Q: What is the target?

A: A peptidase from Gammaproteobacteria, possibly just one domain of it. The binder is a nanobody, and the site combines an acidic helix face with neighbouring loops and hydrophobic patches.

Q: Here is the target: MSSVTELTEKATRQWLQDVVIGLNLCPFARREFDAGRIHFAVTEETDLEALLMAFATELSRLDKTPEIETSLVIFANAVPDFHDYLDLLDMAQAWLEDQELEGIFQLASFHPLYQFADSAPDDEANYTNRSPFPVIHILREDSVERAVASHPDPAMIPERNIQLARERGLRFWKEMMAGIAVR

And the starting nanobody: QVQLQESGGGLVQAGGSLRLSCAVSGSIYGLNRMDWYRQAPGKQRELVASLSFRGRTKYADSVKGRFTITRDNAKNTVYLQMNSLKPEDTAVYYCHAKEGYGGAYPLPRHYWGQGTQVTVSS

A model of the two together, with the target as the first chain:
Amino acid sequence: MSSVTELTEKATRQWLQDVVIGLNLCPFARREFDAGRIHFAVTEETDLEALLMAFATELSRLDKTPEIETSLVIFANAVPDFHDYLDLLDMAQAWLEDQELEGIFQLASFHPLYQFADSAPDDEANYTNRSPFPVIHILREDSVERAVASHPDPAMIPERNIQLARERGLRFWKEMMAGIAVR
Amino acid sequence: QVQLQESGGGLVQAGGSLRLSCAVSGSIYGLNRMDWYRQAPGKQRELVASLSFRGRTKYADSVKGRFTITRDNAKNTVYLQMNSLKPEDTAVYYCHAKEGYGGAYPLPRHYWGQGTQVTVSS
């Protein structure tokens, strides 16, 4: 495992623990993390075709390996621009559809510069989806359906997260993310 | 919040054309998929056309070759060009947007417009 891969995975694990789980942004993530069933697939590739191949490889692994509940495909050296990341995400979604796996898997998105359509770039709400590296998260639809069905009010989770992010303020988020990006 | 506002509906004779518009508040680039749905009285809402972030399109079989979905990123607007209209196309047409693929919350956000009536007379 290269130094880049080790550091990228470490930062992503720390972010998952401290932000996603620690602030309860995704109430379903703790179960997956505690069971040790999250696969972290870091790619150091930079070429678009190679990035999509890394995604396709991990999608295939997840499809064939029921012991893995969910996978994070982490792009250590690529798509630092958010719009370039959205292009890659759309290609990944097209691949999922072409393999007739829509309805079996879904994709979730995280990016260092994530920006919601109705948010300014410095809106704290964006931090609900900001990760230390670009990530495509591959989830099983069955796992999502069970998690949502077990939650008393899943429709309120995004609003709760936005409110939390804004109440904490920009300084909190900058300090949190800087602490995760230790080198 | 993202808001969607449809316009361009109306009464048209069979064989005619209409162009529907859907104005999007906020940045259209943050929306992964834009769709048009329609609902005739007493029927379930059905997908008519879909446009992905990169411009991939899908169409219901009943409208292929007659309808075209496009977008103008500079105007934050999505269009549905409807040609060779038939009385069966009569419905309320809804603009729909999907944002993200669930981020920290694993379900995508969905936005709907209020709808615009299209009536095709024979």
């Amino acid at each position: 495992m290269s130094s880049v891969t080790e550091l990228t995975e470490k930062a992503t694990r720390q972010w998952l623990q401290d932000v996603v789980i620690g602030l309860n942004l995704c109430p379903f993530a703790r179960r997956e993390f505690d069971a040790g069933r999250i696969h972290f697939a870091v790619t150091e590739e930079t070429d678009l075709e190679a990035l999509l191949m890394a995604f396709a490889t991990e999608l295939s692994r997840l499809d064939k390996t029921p012991e893995i509940e969910t996978s994070l495909v982490i792009f250590a050296n690529a798509v630092p621009d958010f719009h370039d990341y959205l292009d890659l995400l759309d290609m990944a979604q097209a691949w999922l559809e072409d393999q007739e796996l829509e309805g079996i898997f879904q994709l979730a998105s995280f990016h260092p510069l994530y920006q919601f359509a109705d948010s300014a770039p410095d809106d704290e709400a964006n931090y609900t989806n900001r990760s230390p590296f670009p990530v495509i998260h591959i989830l099983r639809e069955d796992s999502v359906e069970r998690a949502v069905a077990s939650h008393p009010d899943p429709a309120m989770i995004p609003e709760r997260n936005i409110q939390l992010a804004r109440e904490r303020g920009l300084r909190f988020w900058k300090e949190m993310m800087a602490g995760i990006a230790v080198r | 919040q993202v808001q969607l506002q449809e316009s361009g509906g109306g009464l048209v004779q069979a064989g005619g054309s209409l162009r529907l518009s859907c104005a999007v508040s906020g940045s259209i680039y943050g929306l992964n998929r834009m769709d048009w749905y329609r609902q005739a009285p007493g029927k379930q809402r059905e997908l008519v056309a879909s446009l992905s972030f990169r411009g991939r399109t899908k169409y219901a079989d009943s409208v292929k070759g007659r309808f075209t979905i496009t977008r103008d990123n500079a105007k934050n607007t999505v269009y549905l060009q409807m040609n060779s209209l038939k009385p069966e196309d009569t419905a309320v047409y809804y603009c729909h947007a999907k944002e993200g693929y669930g981020g920290a919350y694993p379900l995508p956000r969905h936005y709907w417009g209020q709808g615009t009536q299209v009536t095709v007379s024979s």

How should I read the comparisons?

A: Structures and outcomes alike come from computation, not experiment. Each mutant is compared with the template, the best design so far. Swaps are always in the binder, and numbering is sequential along each chain.

Q: Asn32 in CDR1 grazes the target's Leu86 and Leu89. If N32G were built, would it beat the template?

A: Probably not; it would fall short. Glycine makes no lasting contact, and its flexibility may loosen the loop.

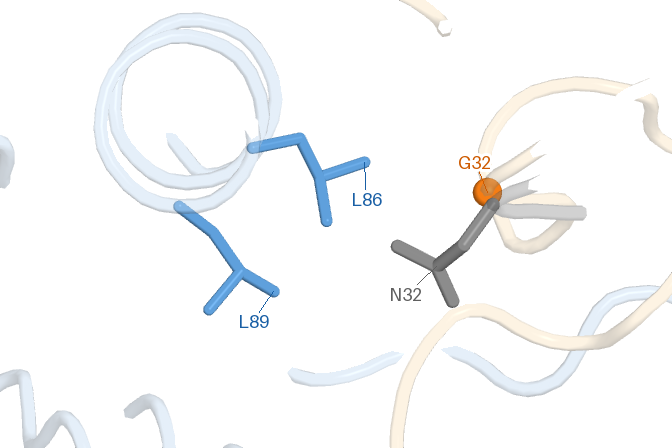
N32G near target Leu86 and Leu89, with the old side chain gray, the new orange and target residues blue. Dashes in these pictures mark polar contacts in a single prediction; some don't hold up in repeat predictions, and the text doesn't count them.

Q: Arg54 in CDR2 rests against target Asp87, Asp90 and Met91, its backbone hydrogen-bonding to Asp90. How would binding shift with R54L?

A: It would likely weaken. Leucine keeps those contacts, so the cost may be losing a positive charge beside the aspartates.

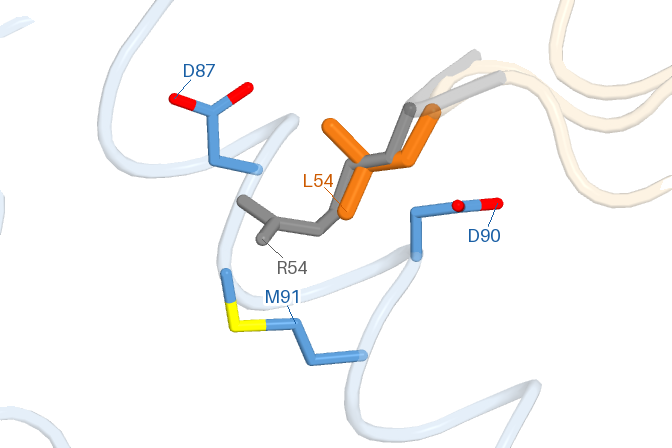
R54L with target Asp87, Asp90 and Met91.

Q: Arg56 in CDR2 forms salt bridges with target Asp90 and Glu97 and lies against Ala94. Should I worry about R56N?

A: Yes, binding is predicted to worsen sharply. No reliable binding arrangement emerges. Short, neutral asparagine presumably cannot replace arginine's reach and charge.

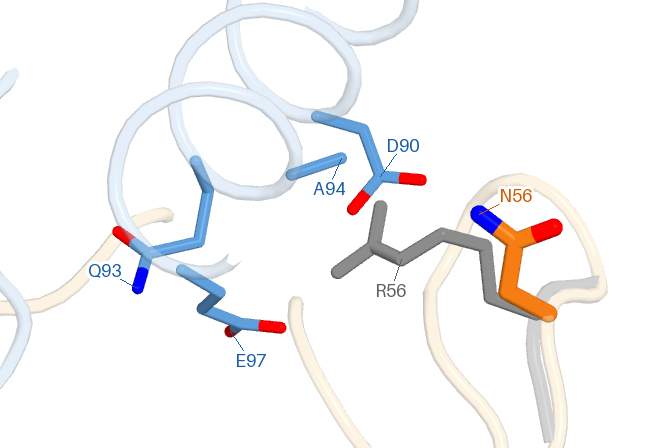
R56N, overlaid on the template's pose, with target Asp90, Gln93, Ala94 and Glu97.

Q: Pro106 in CDR3 only brushes target Gln106 and Leu139. Does P106I impair binding?

A: No, predicted binding is left intact. Isoleucine settles against target Phe110 and Asn129 for no net gain, so proline stays.

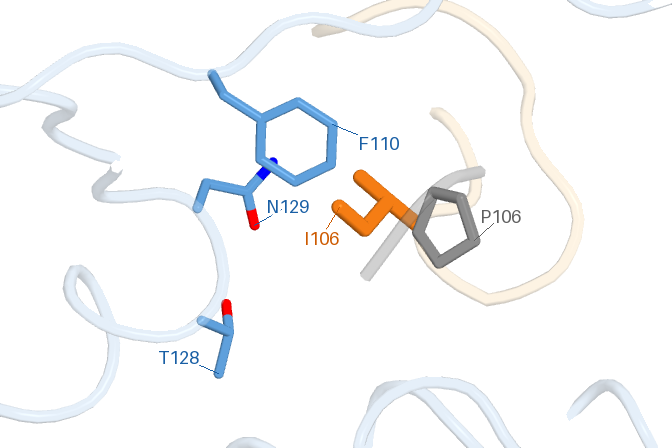
P106I, with the old binder overlaid on the new pose, near target Phe110, Thr128 and Asn129.

Q: Gly30 in CDR1 has no consistent contact, while Arg56 has its salt bridges. Would G30A with R56Y beat the template?

A: Probably not; it would fall far short. The complex cannot be modelled with confidence. Losing arginine's charge is a plausible cause, though this pair cannot separate the swaps.

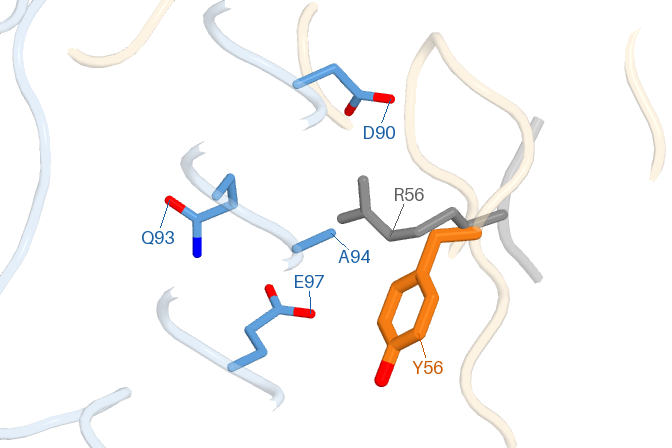
R56Y with target Asp90, Gln93, Ala94 and Glu97.

Q: Ser52 in CDR2 hydrogen-bonds to target Asp90, and Tyr101 in CDR3 leans on target Leu89, Gln93 and Leu107. How would binding shift with S52I plus Y101N?

A: It would likely weaken greatly. No convincing placement is found. Isoleucine cannot make serine's hydrogen bond and asparagine offers less packing surface; either could matter.

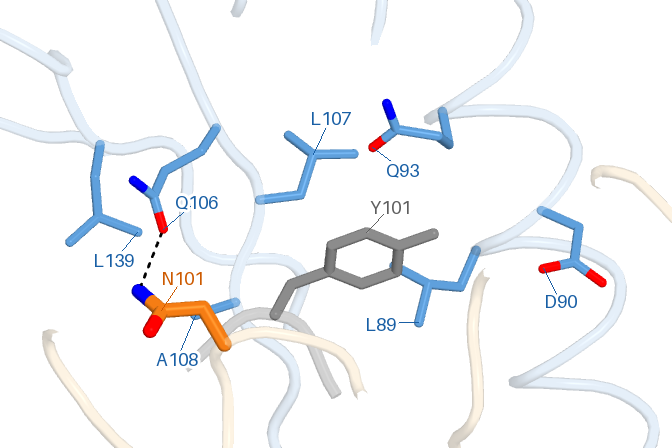
Y101N among target residues including Leu89, Gln93 and Leu107.

Q: What about R56Y alone, replacing the arginine that bridges to target Asp90 and Glu97? Might that wreck binding?

A: Yes, a steep drop is predicted. The placement is again uncertain, so this swap suffices to explain the result with G30A. Neither asparagine nor bulky tyrosine substitutes, which points to charge.

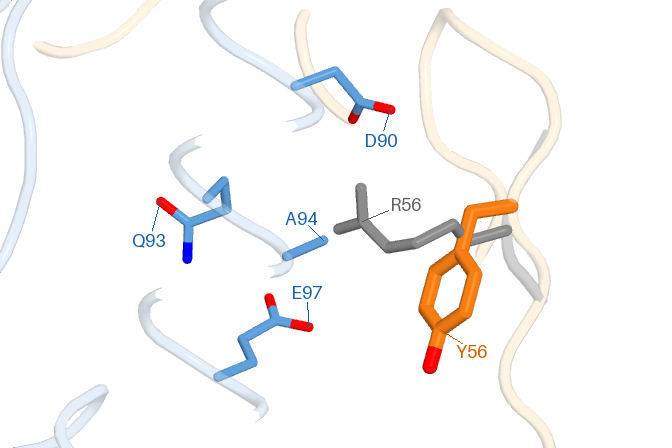
R56Y alone, with target Asp90, Gln93, Ala94 and Glu97.

Q: Back to Gly30, with no regular partner on the target. Does G30I impair binding?

A: No, it improves predicted binding and joins the template. Isoleucine nestles against target Ala117, probably filling space glycine left empty. The binder also shifts: its Arg33 pairs with target Glu102, while its Tyr29 leaves target His83 and its Leu31 leaves Ala117. That rearrangement may contribute.

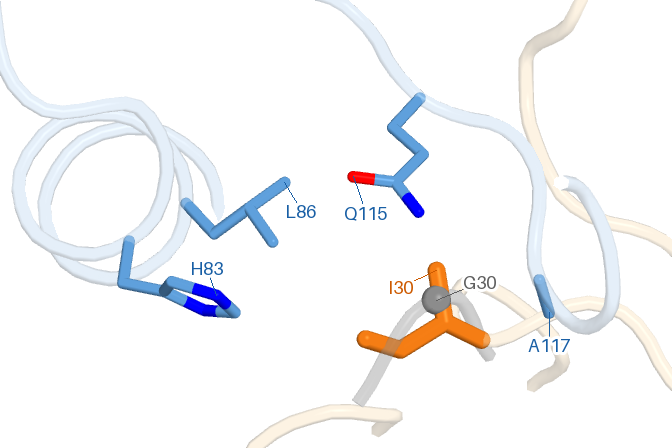
G30I with target His83, Leu86, Gln115 and Ala117.

Q: In CDR3, Ala104 touches target Val20 and Leu25, and Tyr105 touches target Cys26, Phe28 and Ile157. Would A104W with Y105D beat the new template?

A: Probably not; they'd be even, so neither swap is kept. The binder moves, and tryptophan spreads onto target Trp15, Cys26 and Phe110 and hydrogen-bonds to Thr128's backbone. Aspartate touches only target Pro158. Packing gained at one position may offset packing lost at the other.

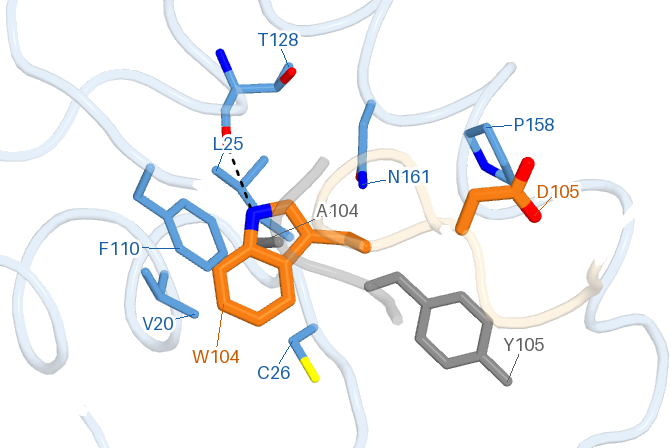
A104W and Y105D with target residues including Val20, Leu25, Phe110 and Pro158.

Q: Arg109 in CDR3 forms a salt bridge with target Glu159. How would binding shift with R109Y?

A: It would probably not shift, and the template stands. Tyrosine instead lies against target Glu141 and hydrogen-bonds to it. Either that compensates or the bridge matters little.

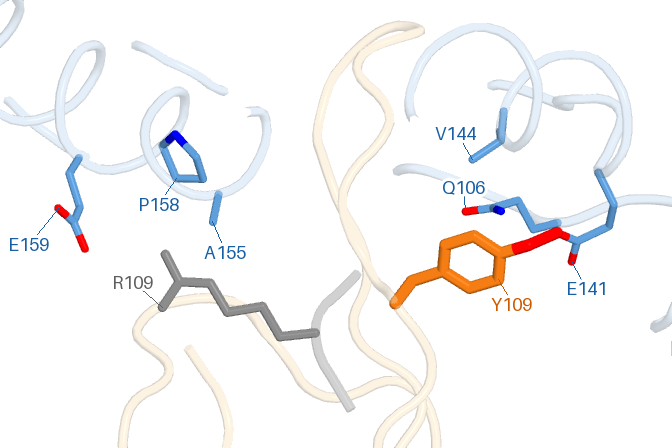
R109Y with target residues including Glu141 and Glu159.

Q: Leu31 in CDR1 now sits against target Leu86 and Tyr114. Is L31F cause for concern?

A: Yes, binding is predicted to be much worse. Phenylalanine finds no stable contact, and the binder's Arg56 loses its bridge to target Asp90. The ring may be too bulky here, unsettling CDR2 as well.

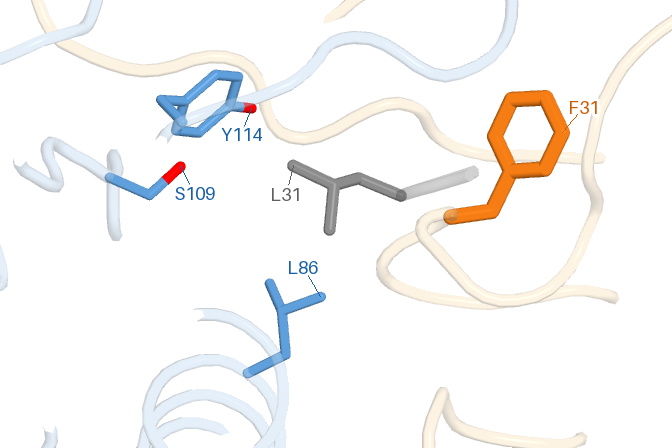
L31F with target Leu86, Ser109 and Tyr114.

Q: In CDR2, Phe53 covers target Leu86, Leu89 and Asp90, while Arg54 touches Leu86 and Asp90 and pairs with Asp87. Does F53K with R54N impair binding?

A: Yes, severely, by prediction. No dependable complex is modelled. Losing Arg54's charge would echo R54L, but the lost aromatic ring could also contribute.

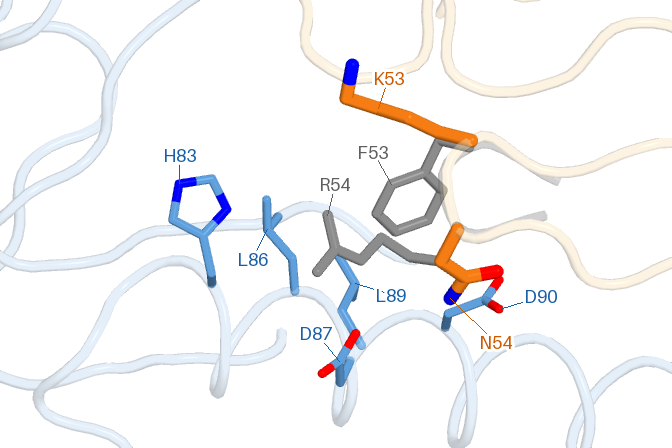
F53K and R54N, overlaid on the template's pose, with target residues including Leu86, Asp87 and Asp90.

Q: Arg109 still pairs with target Glu159. Would R109D beat the template?

A: Probably not; they'd be level, so arginine stays. Aspartate makes no persistent contact. Since even charge reversal is tolerated, this bridge appears dispensable.

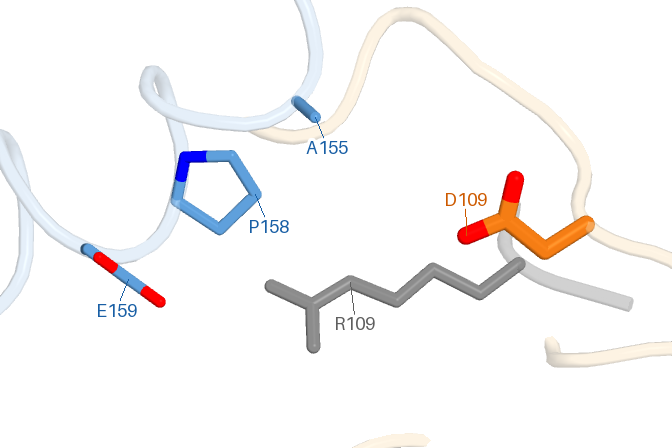
R109D with target Ala155, Pro158 and Glu159.

Q: Phe53 covers target Leu86, Leu89 and Asp90. Tyr101 now lies on target Leu107 and Ala108, with a backbone hydrogen bond to Ser109. How would binding shift with F53R plus Y101G?

A: It would probably strengthen, and both swaps enter the template. Arginine stays against target Leu86 and Asp90 and hydrogen-bonds to Leu86's backbone, while glycine just skims target Phe116 and Asn129. The binder repositions, its Gln1 and Val2 gaining backbone hydrogen bonds to target Asp118 and its Arg33 losing salt bridges to target Glu97 and Glu102. Arginine may suit the acidic helix and glycine may let CDR3 resettle, but neither can be credited alone.

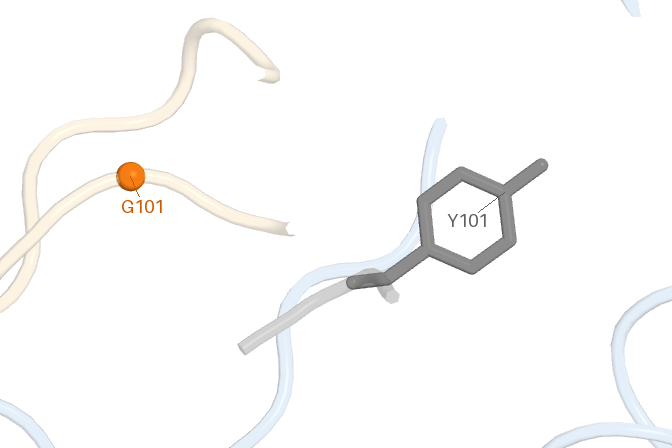
Y101G, with the old binder overlaid on the new pose and no target residue close enough to draw.

Q: Gly101 skims target Phe116 and Asn129, and Gly103, also in CDR3, makes backbone hydrogen bonds to target Thr128 and Asn129. Should I worry about G101Y with G103Y?

A: Yes, predicted binding falls heavily. Tyr101 reaches target Leu89, Gln93 and Asp90, but the binder shifts and Tyr103's backbone bonds to target Gln106 instead. The binder's Tyr29 loses target Leu86 and Asp87, and its Arg53 loses the bond to Leu86. The rings probably prevent the loop's close approach, though their separate effects are unknown.

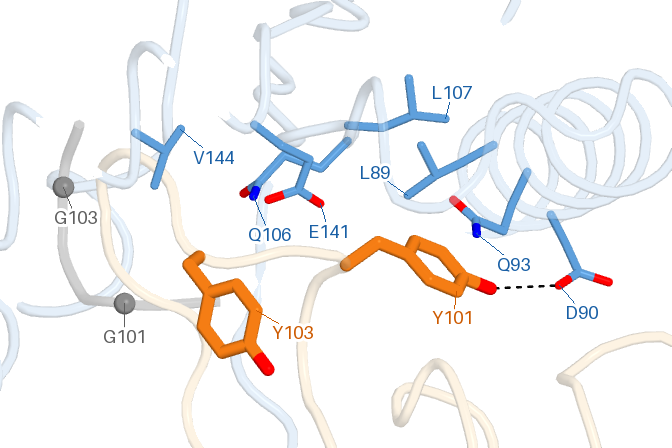
G101Y and G103Y, with the old binder overlaid on the new pose, near target residues including Leu89, Asp90 and Gln106.

Q: Which design comes out best overall?

A: The one carrying G30I, F53R and Y101G. It is predicted to bind far better than the start, with a confidently modelled interface.

Its sequence is: QVQLQESGGGLVQAGGSLRLSCAVSGSIYILNRMDWYRQAPGKQRELVASLSRRGRTKYADSVKGRFTITRDNAKNTVYLQMNSLKPEDTAVYYCHAKEGGGGAYPLPRHYWGQGTQVTVSS

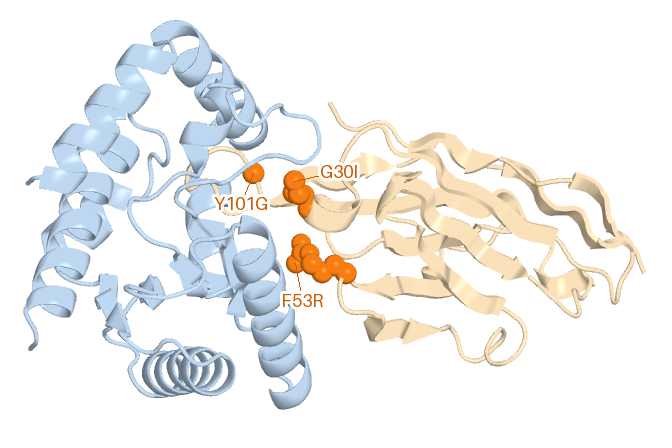
The final complex, target pale blue and binder pale orange, with changed side chains as orange spheres.

Q: So what does this target want from a binder?

A: The predictions favor long, positive CDR2 side chains along the acidic helix: Arg53 and Arg54 around target Asp90, and Arg56, now paired with target Asp98. The binder's Lys58, never varied, pairs with target Glu97.

In CDR1 they favor aliphatic side chains: Ile30, which ends up among target Phe82, Leu86, Gln115, Phe116 and Ala117, and leucine at 31.

In CDR3 they favor glycine at 101 and 103, though the evidence comes from paired swaps. There the binder's backbone bonds to target Thr128, Asn129 and Asn161, while its Tyr105 covers target Phe28, Pro154, Ile157 and Pro158. Binder positions 106 and 109 look tolerant.

They argue against neutral replacements at 54 or 56, glycine at 32, phenylalanine at 31, and tyrosines at 101 and 103 together. Extra contacts alone do not guarantee better predicted binding.